# Editing a nanobody against a bacterial alpha/beta hydrolase

The starting design is a 124-residue nanobody (VHH) that rests its CDR2 and CDR3 loops against helices and neighboring loops of a bacterial alpha/beta hydrolase. All structures and binding outcomes here are computed, not measured.

Target sequence: MDQTIVIVPGIGNSGPDHWQSYWEAALPGAVRMAPASWDAPDLRDWMAALDEAVAQAATPPVLICHSLGCLLFAHWHAASTRVVRGVLLVAVPDPGGPRFPAVARAFANVPDGDFGGLPVLAIASSDDGYDPSGHGVAWASERGATPLLLGPRGHLNAEAGLAQWPEGRALFTAFAAGLRG

Starting nanobody: QVQLQESGGGLVQAGGSLRLSCAASGRTSSTNNMGWFRQAPGKEREFVATVRLSYDYTVYADFVKGRFTLSRDNAKNMVYLQMNSLKPEDTAVYYCGASEAKRLRTDPKYYDYWGQGTQVTVSS

Here is the predicted structure of the unmutated complex.
């Protein structure tokens, strides 16, 4: 069965060398959400963009989120009744950390919530400069995500040099196989 | 605890309008969601309109079809339901509900607090 997939980048979008872009090209039926600005993220606009992408999916999609996109998912999930099949959270940032971008301040205060039995896999890097204390993985786990800590992979972005990221793709494939659908 | 008090119900002719009000008081800081529900005789309570209070995003039941609008006055802890183009099938007791659920819900079972209800009767 074909999986509907929504790509949820972080601030600045994911350029052509980002693993999300390689996966989008390789995964049939994958679509990327389309907010008004990647560099001046507005929470209301980003929530609407994610909602639109999910609403247009033919069947409940799997969300593939990176960095600020992970916090977006939590905001959107709290406010939405729409169904998704599962969520991959990659490199959840620490919103209280020193490197959290000031322009994304509205994303920092995620309301009280949990994922309510929704399958969520949270992949983290041991040397992520946007989450040096491991706050992001702990935060996701407390909400019901399954945490997975990798060795040093930086922020799991294009600078990390992952390209197609075969390790991550294998982890996602195993996770997605369990979602049925 | 949270106390909810509805007002604004009454008898109205088909095609008419009513505005329901819900005042919330007490320990409201743990309340994440609020909404309007209704119950006609012999039927189960059903959602009409609900909102997650942290966001400006309202979910409406399909039968509303743009006729009802939920609005809020956060300074007064008030939630309203503007009901236009009323039909005889809208006749029901309307309840204000509040929920501590961590995600927006439309099923009444997720709502922890209820008002006493206000009767809306739409005559043909």
């Amino acid at each position: 069965m074909d999986q509907t997939i929504v790509i949820v980048p972080g601030i600045g979008n994911s350029g052509p060398d980002h693993w999300q872009s390689y996966w989008e090209a390789a995964l049939p039926g994958a679509v990327r959400m389309a907010p008004a600005s990647w560099d001046a993220p507005d929470l209301r606009d980003w929530m609407a963009a994610l909602d639109e992408a999910v609403a247009q999916a033919a069947t409940p999609p799997v969300l593939i989120c990176h960095s600020l996109g992970c916090l977006l998912f939590a905001h959107w999930h709290a406010a939405s009744t729409r169904v998704v099949r599962g969520v991959l959270l990659v490199a959840v940032p620490d919103p209280g950390g020193p490197r959290f971008p000031a322009v994304a301040r509205a994303f920092a205060n995620v309301p009280d919530g949990d994922f309510g039995g929704l399958p969520v896999l949270a992949i983290a890097s041991s040397d992520d400069g946007y989450d040096p204390s491991g706050h992001g993985v702990a935060w996701a786990s407390e909400r019901g995500a399954t945490p997975l800590l990798l060795g040093p992979r930086g922020h799991l972005n294009a600078e990390a040099g992952l390209a197609q990221w075969p390790e991550g793709r294998a982890l996602f494939t195993a996770f997605a196989a369990g979602l049925r659908g | 605890q949270v106390q909810l008090q509805e007002s604004g119900g009454g008898l109205v002719q088909a095609g008419g309008s009513l505005r329901l009000s819900c005042a919330a008081s007490g320990r409201t800081s743990s309340t994440n969601n609020m909404g309007w529900f209704r119950q006609a005789p012999g039927k189960e309570r059903e959602f009409v309109a609900t909102v997650r209070l942290s966001y400006d995003y309202t979910v409406y039941a399909d039968f509303v079809k743009g006729r009802f609008t939920l609005s809020r006055d956060n300074a007064k802890n008030m939630v309203y339901l503007q009901m236009n183009s009323l039909k005889p099938e809208d006749t029901a007791v309307y309840y204000c509900g509040a929920s501590e659920a961590k995600r927006l819900r439309t099923d009444p079972k997720y709502y922890d607090y209820w008002g006493q209800g206000t009767q809306v009767t739409v005559s043909s």

Numbering runs sequentially along each chain, without an antibody scheme. In CDR2, Tyr55 lies against target Met47, His75, Ala79 and Pro111, with Arg52, Asp56 and Tyr57 making contacts around it. In CDR3, Lys102 meets the target's Asp112 loop, while Arg103 and Leu104 sit at the end of the helix carrying target His77 and Ala78.

Each variant is compared with the parent sequence, the best design up to that point. Edited residues always belong to the nanobody.

## Arg52Gly and Ser54Trp

With Arg52Gly and Ser54Trp, predicted affinity falls sharply. Glycine cannot make Arg52's hydrogen bond to the backbone of target Asp112, and tryptophan adds bulk where Ser54 only grazes target Pro111. No reliable pose emerges, so the cause is uncertain.

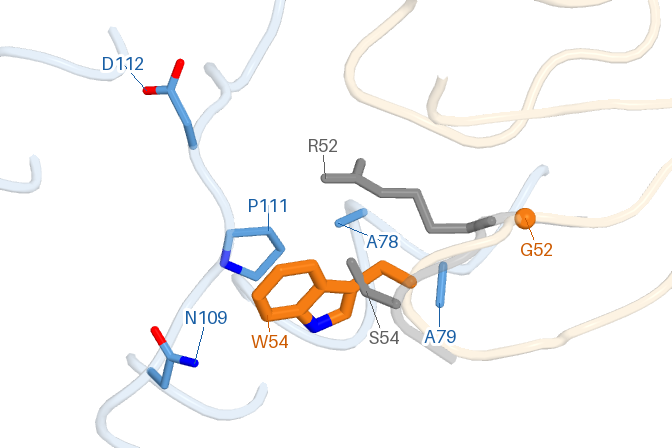
Arg52Gly and Ser54Trp near target Pro111 and Asp112, with old side chains gray, new ones orange and target residues blue. Here and below, any dashes link polar atoms that lie close in one sampled model; the text counts only contacts that most of the models share.

## Tyr55Phe and Asp56Gln

Tyr55Phe with Asp56Gln ranks far worse. In the parent, Tyr55 hydrogen-bonds to the side chain and backbone of target His75, and Asp56 forms a salt bridge with target Arg44. The variant cannot be placed with confidence, perhaps because it lacks both the hydroxyl and the charge.

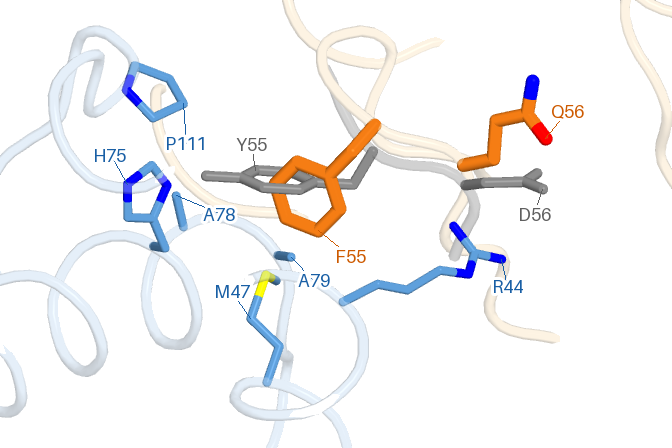
Tyr55Phe and Asp56Gln overlaid on the parent pose, near target Arg44, Met47 and His75.

## Tyr55Asn and Arg103Lys

Pairing Tyr55Asn with Arg103Lys causes a steep fall in predicted affinity. Asparagine is too small to cover the patch around target Met47. Lysine keeps the charge of Arg103, which hydrogen-bonds to the backbone of target His77, Ser80 and Arg82, but has fewer donors. The pose is unresolved, and neither edit is isolated.

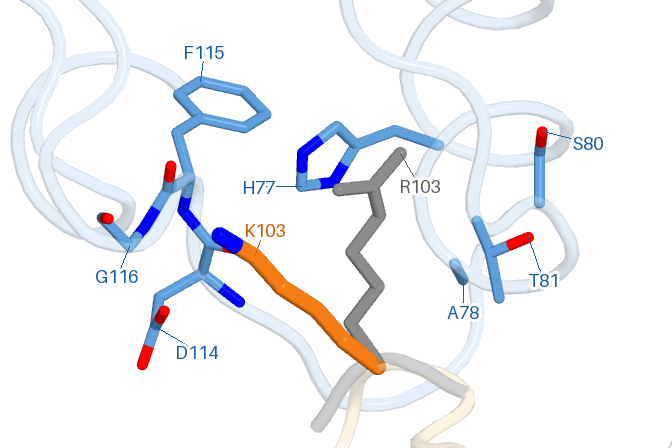
Arg103Lys overlaid on the parent pose, near target His77, Ala78 and Ser80.

## Arg52Gly and Asp56Glu

The Arg52Gly and Asp56Glu variant ranks much worse. Glutamate keeps the charge that pairs with target Arg44 but lengthens its reach, while glycine again removes the side chain that bonds to target Asp112. Preserving that negative charge is not enough to yield a dependable pose.

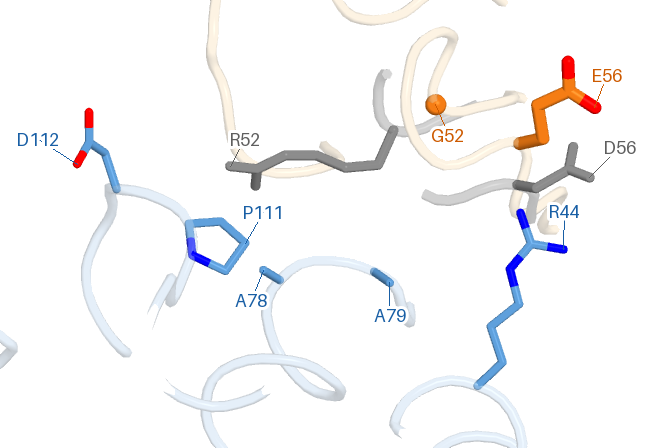
Arg52Gly and Asp56Glu near target Arg44, Pro111 and Asp112.

## Tyr55Thr and Val59Phe

Predicted affinity falls a long way with Tyr55Thr and Val59Phe. Threonine has a hydroxyl, but probably cannot carry it as far as target His75 or replace the ring's packing. Phenylalanine enlarges a CDR2 residue that only brushes target Thr81. No trustworthy pose shows how either sits.

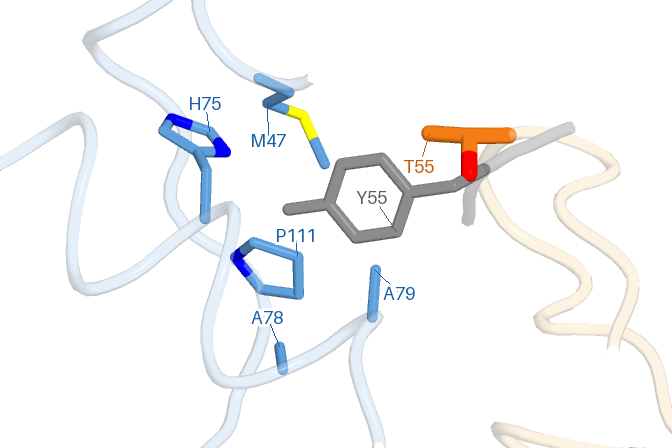
Tyr55Thr overlaid on the parent pose, near target Met47, His75 and Pro111.

## Arg52Glu and Tyr55Gly

Together, Arg52Glu and Tyr55Gly rank far worse. Glycine strips out the ring lying on target Met47 and Pro111, and glutamate brings a negative charge toward target Asp112. Lost packing or repulsion could explain why the binding mode becomes uncertain.

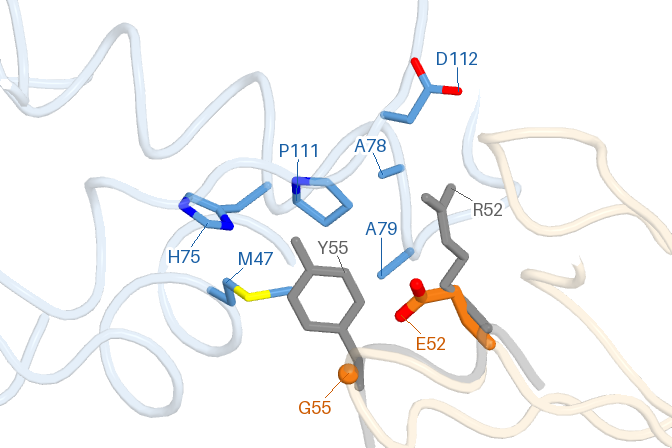
Arg52Glu and Tyr55Gly overlaid on the parent pose, near target Met47, His75 and Asp112.

## Asp56Ser and Arg103Lys

Asp56Ser plus Arg103Lys brings a large fall in predicted affinity. Serine cannot form the salt bridge to target Arg44, and lysine changes the hydrogen bonding available around target His77. Without a credible pose, their effects cannot be separated.

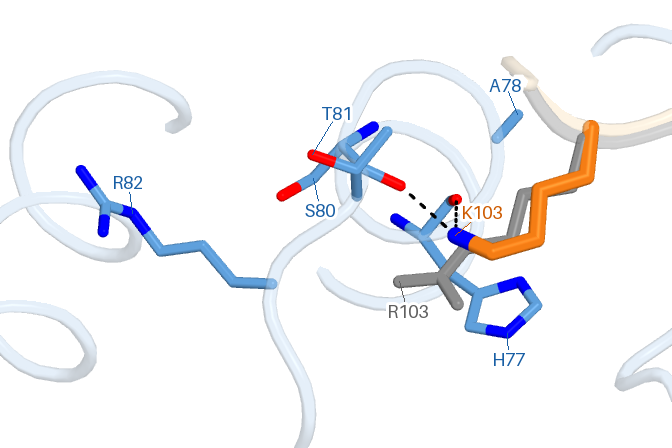
Arg103Lys near target His77, Ser80 and Arg82.

## Arg52Phe and Lys102Leu

Combining Arg52Phe with Lys102Leu ranks much worse. Both original residues engage target Asp112, Arg52 through a hydrogen bond to its backbone and Lys102 through a salt bridge. The nonpolar replacements can make neither, and no convincing alternative pose appears.

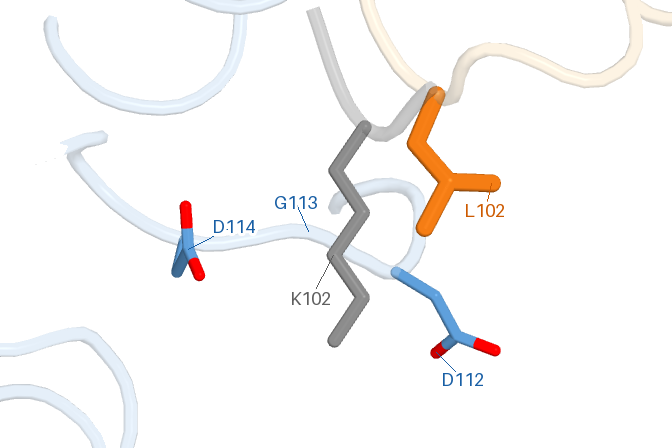
Lys102Leu beside target Asp112, Gly113 and Asp114.

## Tyr57Lys and Leu104Lys

With Tyr57Lys and Leu104Lys, predicted affinity falls heavily. Tyr57 and Leu104 both rest on target Ala79, and Leu104 also touches target Thr81. The complex is poorly defined, plausibly because this small, uncharged surface offers lysine no partner.

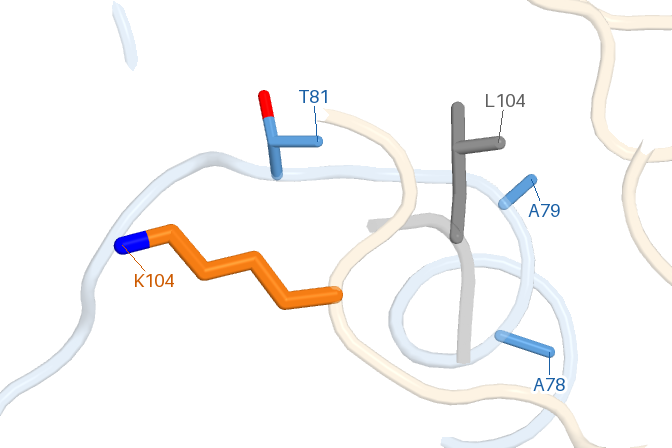
Leu104Lys overlaid on the parent pose, near target Ala78, Ala79 and Thr81.

## Arg52Asn and Lys102Arg

Arg52Asn with Lys102Arg ranks far below the parent sequence. Asparagine may be too short to reach the backbone of target Asp112. Arginine keeps the charge of Lys102 but presents a broader tip to that loop. The variant has no reliable placement to confirm either idea.

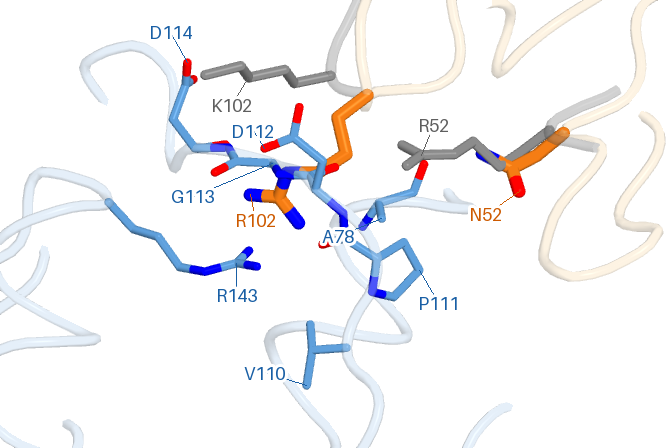
Arg52Asn and Lys102Arg overlaid on the parent pose, near target Pro111, Asp112 and Gly113.

## Tyr57Arg and Leu104Gln

Predicted affinity falls steeply for Tyr57Arg and Leu104Gln, and the pose is again uncertain. Polar side chains replace both residues resting on target Ala79. Taken with the double lysine variant, this suggests that the surface prefers hydrophobic cover.

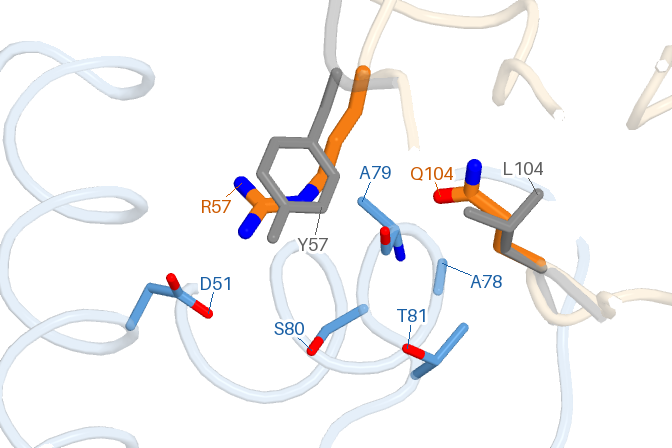
Tyr57Arg and Leu104Gln overlaid on the parent pose, near target Asp51, Ala79 and Thr81.

## Arg52Ser and Lys102Thr

The variant carrying Arg52Ser and Lys102Thr ranks much worse. Two long side chains that meet the target's Asp112 loop become short, neutral ones. They may leave too little contact there, though no dependable structure shows it.

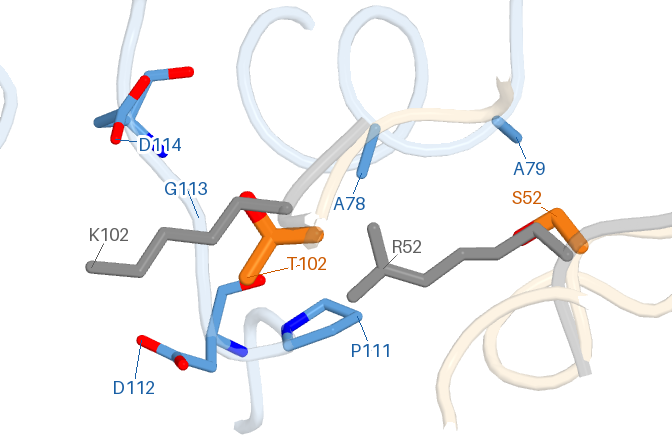
Arg52Ser and Lys102Thr overlaid on the parent pose, near target Asp112, Gly113 and Asp114.

## Asp56Gly and Lys102Arg

Asp56Gly and Lys102Arg produce a sharp fall in predicted affinity. Glycine removes the charge facing target Arg44 and may loosen CDR2, while arginine reshapes the contact with target Asp112. The nanobody cannot be positioned confidently, and the parent sequence is still the starting design.

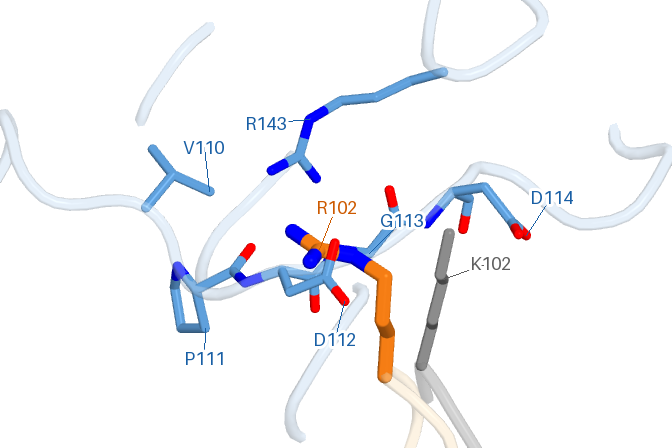
Lys102Arg overlaid on the parent pose, near target Asp112, Gly113 and Arg143.

## Arg52Tyr and Tyr57Trp

With Arg52Tyr and Tyr57Trp, predicted affinity rises, and both edits enter the parent sequence. Tyr52 gives up the hydrogen bond to target Asp112 and settles on target Ala78 and Ala79. Where Tyr57 touched only target Ala79, Trp57 also spreads across Arg44, Met47, Ala48 and Asp51.

Elsewhere, binder Val59 gains packing on target Thr81 as Arg103 and Leu104 lose it, and Arg103 loses its bond to target Arg82. The broader aromatic contact probably outweighs these losses, though neither edit can be credited alone. The earlier result with Phe52 suggests that a ring at 52 is not sufficient by itself.

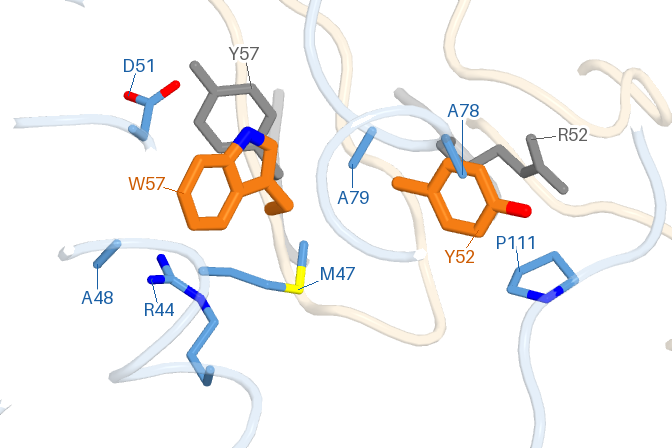
Arg52Tyr and Tyr57Trp near target Arg44, Met47, Ala48, Asp51, Ala78 and Ala79.

## Lys102Arg and Arg103Gly

Lys102Arg with Arg103Gly ranks far worse than the new parent. In that parent, Lys102 simply leans on target Asp112, while Arg103 lies along target His77 and Ala78 and bonds to the His77 backbone. Removing the side chain at 103 could explain the lack of a reliable pose, but arginine at 102 has accompanied large losses before.

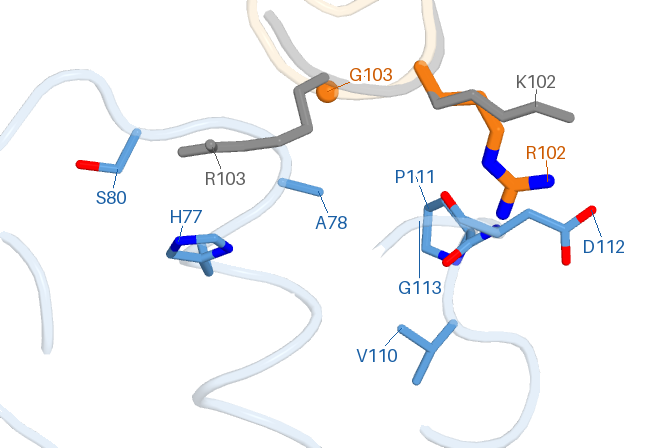
Lys102Arg and Arg103Gly overlaid on the parent pose, near target His77, Ala78 and Asp112.

## Tyr52Thr and Lys102Ser

Predicted affinity falls with Tyr52Thr and Lys102Ser. Thr52 only skims target Ala79, where tyrosine covered both Ala78 and Ala79. Ser102 trades packing on target Asp112 for a hydrogen bond to its backbone, which apparently does not repay the lost surface. Neither edit is kept.

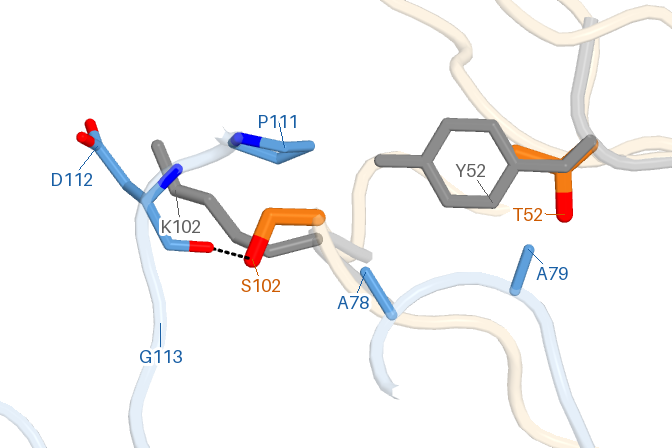
Tyr52Thr and Lys102Ser near target Ala78, Ala79 and Asp112.

## Lys102Leu and Arg103Lys

Lys102Leu with Arg103Lys ranks better, and both edits are kept. Leu102 extends the packing from target Asp112 to Gly113. Lys103 retains the contacts with target His77 and Ala78 and adds a hydrogen bond to the Ser80 backbone, a good match for an amine among the carbonyls at a helix end.

Both edits appeared earlier in much worse variants, with other partners and before the CDR2 changes. Their value therefore seems to depend on context. Leucine, for instance, now replaces a lysine that no longer makes a salt bridge.

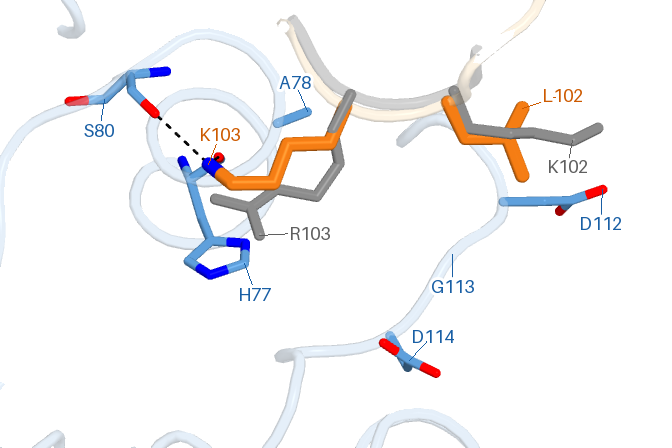
Lys102Leu and Arg103Lys near target His77, Ser80, Asp112 and Gly113.

## The resulting design

The best design carries Arg52Tyr, Tyr57Trp, Lys102Leu and Arg103Lys. It ranks far better than the start, and its modelled interface is moderately confident.

Final nanobody: QVQLQESGGGLVQAGGSLRLSCAASGRTSSTNNMGWFRQAPGKEREFVATVYLSYDWTVYADFVKGRFTLSRDNAKNMVYLQMNSLKPEDTAVYYCGASEALKLRTDPKYYDYWGQGTQVTVSS

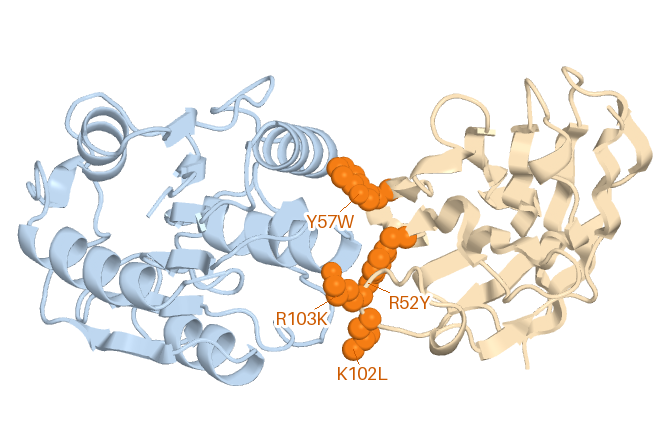
The final complex, with the target pale blue, the nanobody pale orange and side chains that differ from the start as orange spheres.

## What the target wants

The predictions favor aromatic cover from CDR2: Tyr52 on target Ala78 and Ala79, Trp57 along the target helix from Arg44 to Asp51, and Tyr55 against target Leu43, Met47 and Pro111 with a hydrogen bond to His75. Val59 adds a small nonpolar contact with target Thr81.

In CDR3, they favor leucine at 102 against target Asp112 and Gly113, and a long, positively charged donor at 103 for the backbone of target His77 and Ser80. Leu104 supplies hydrophobic contact with target Ala79 and a backbone-to-backbone hydrogen bond with Ala78.

The predictions disfavor replacing Tyr55, small side chains at 52, polar replacements at 57 and 104, arginine at 102 and glycine at 103. Every variant that replaces Asp56 also ranks far worse, although that residue is not among the final design's main contacts. All edits come in pairs, so these preferences describe combinations more firmly than single residues.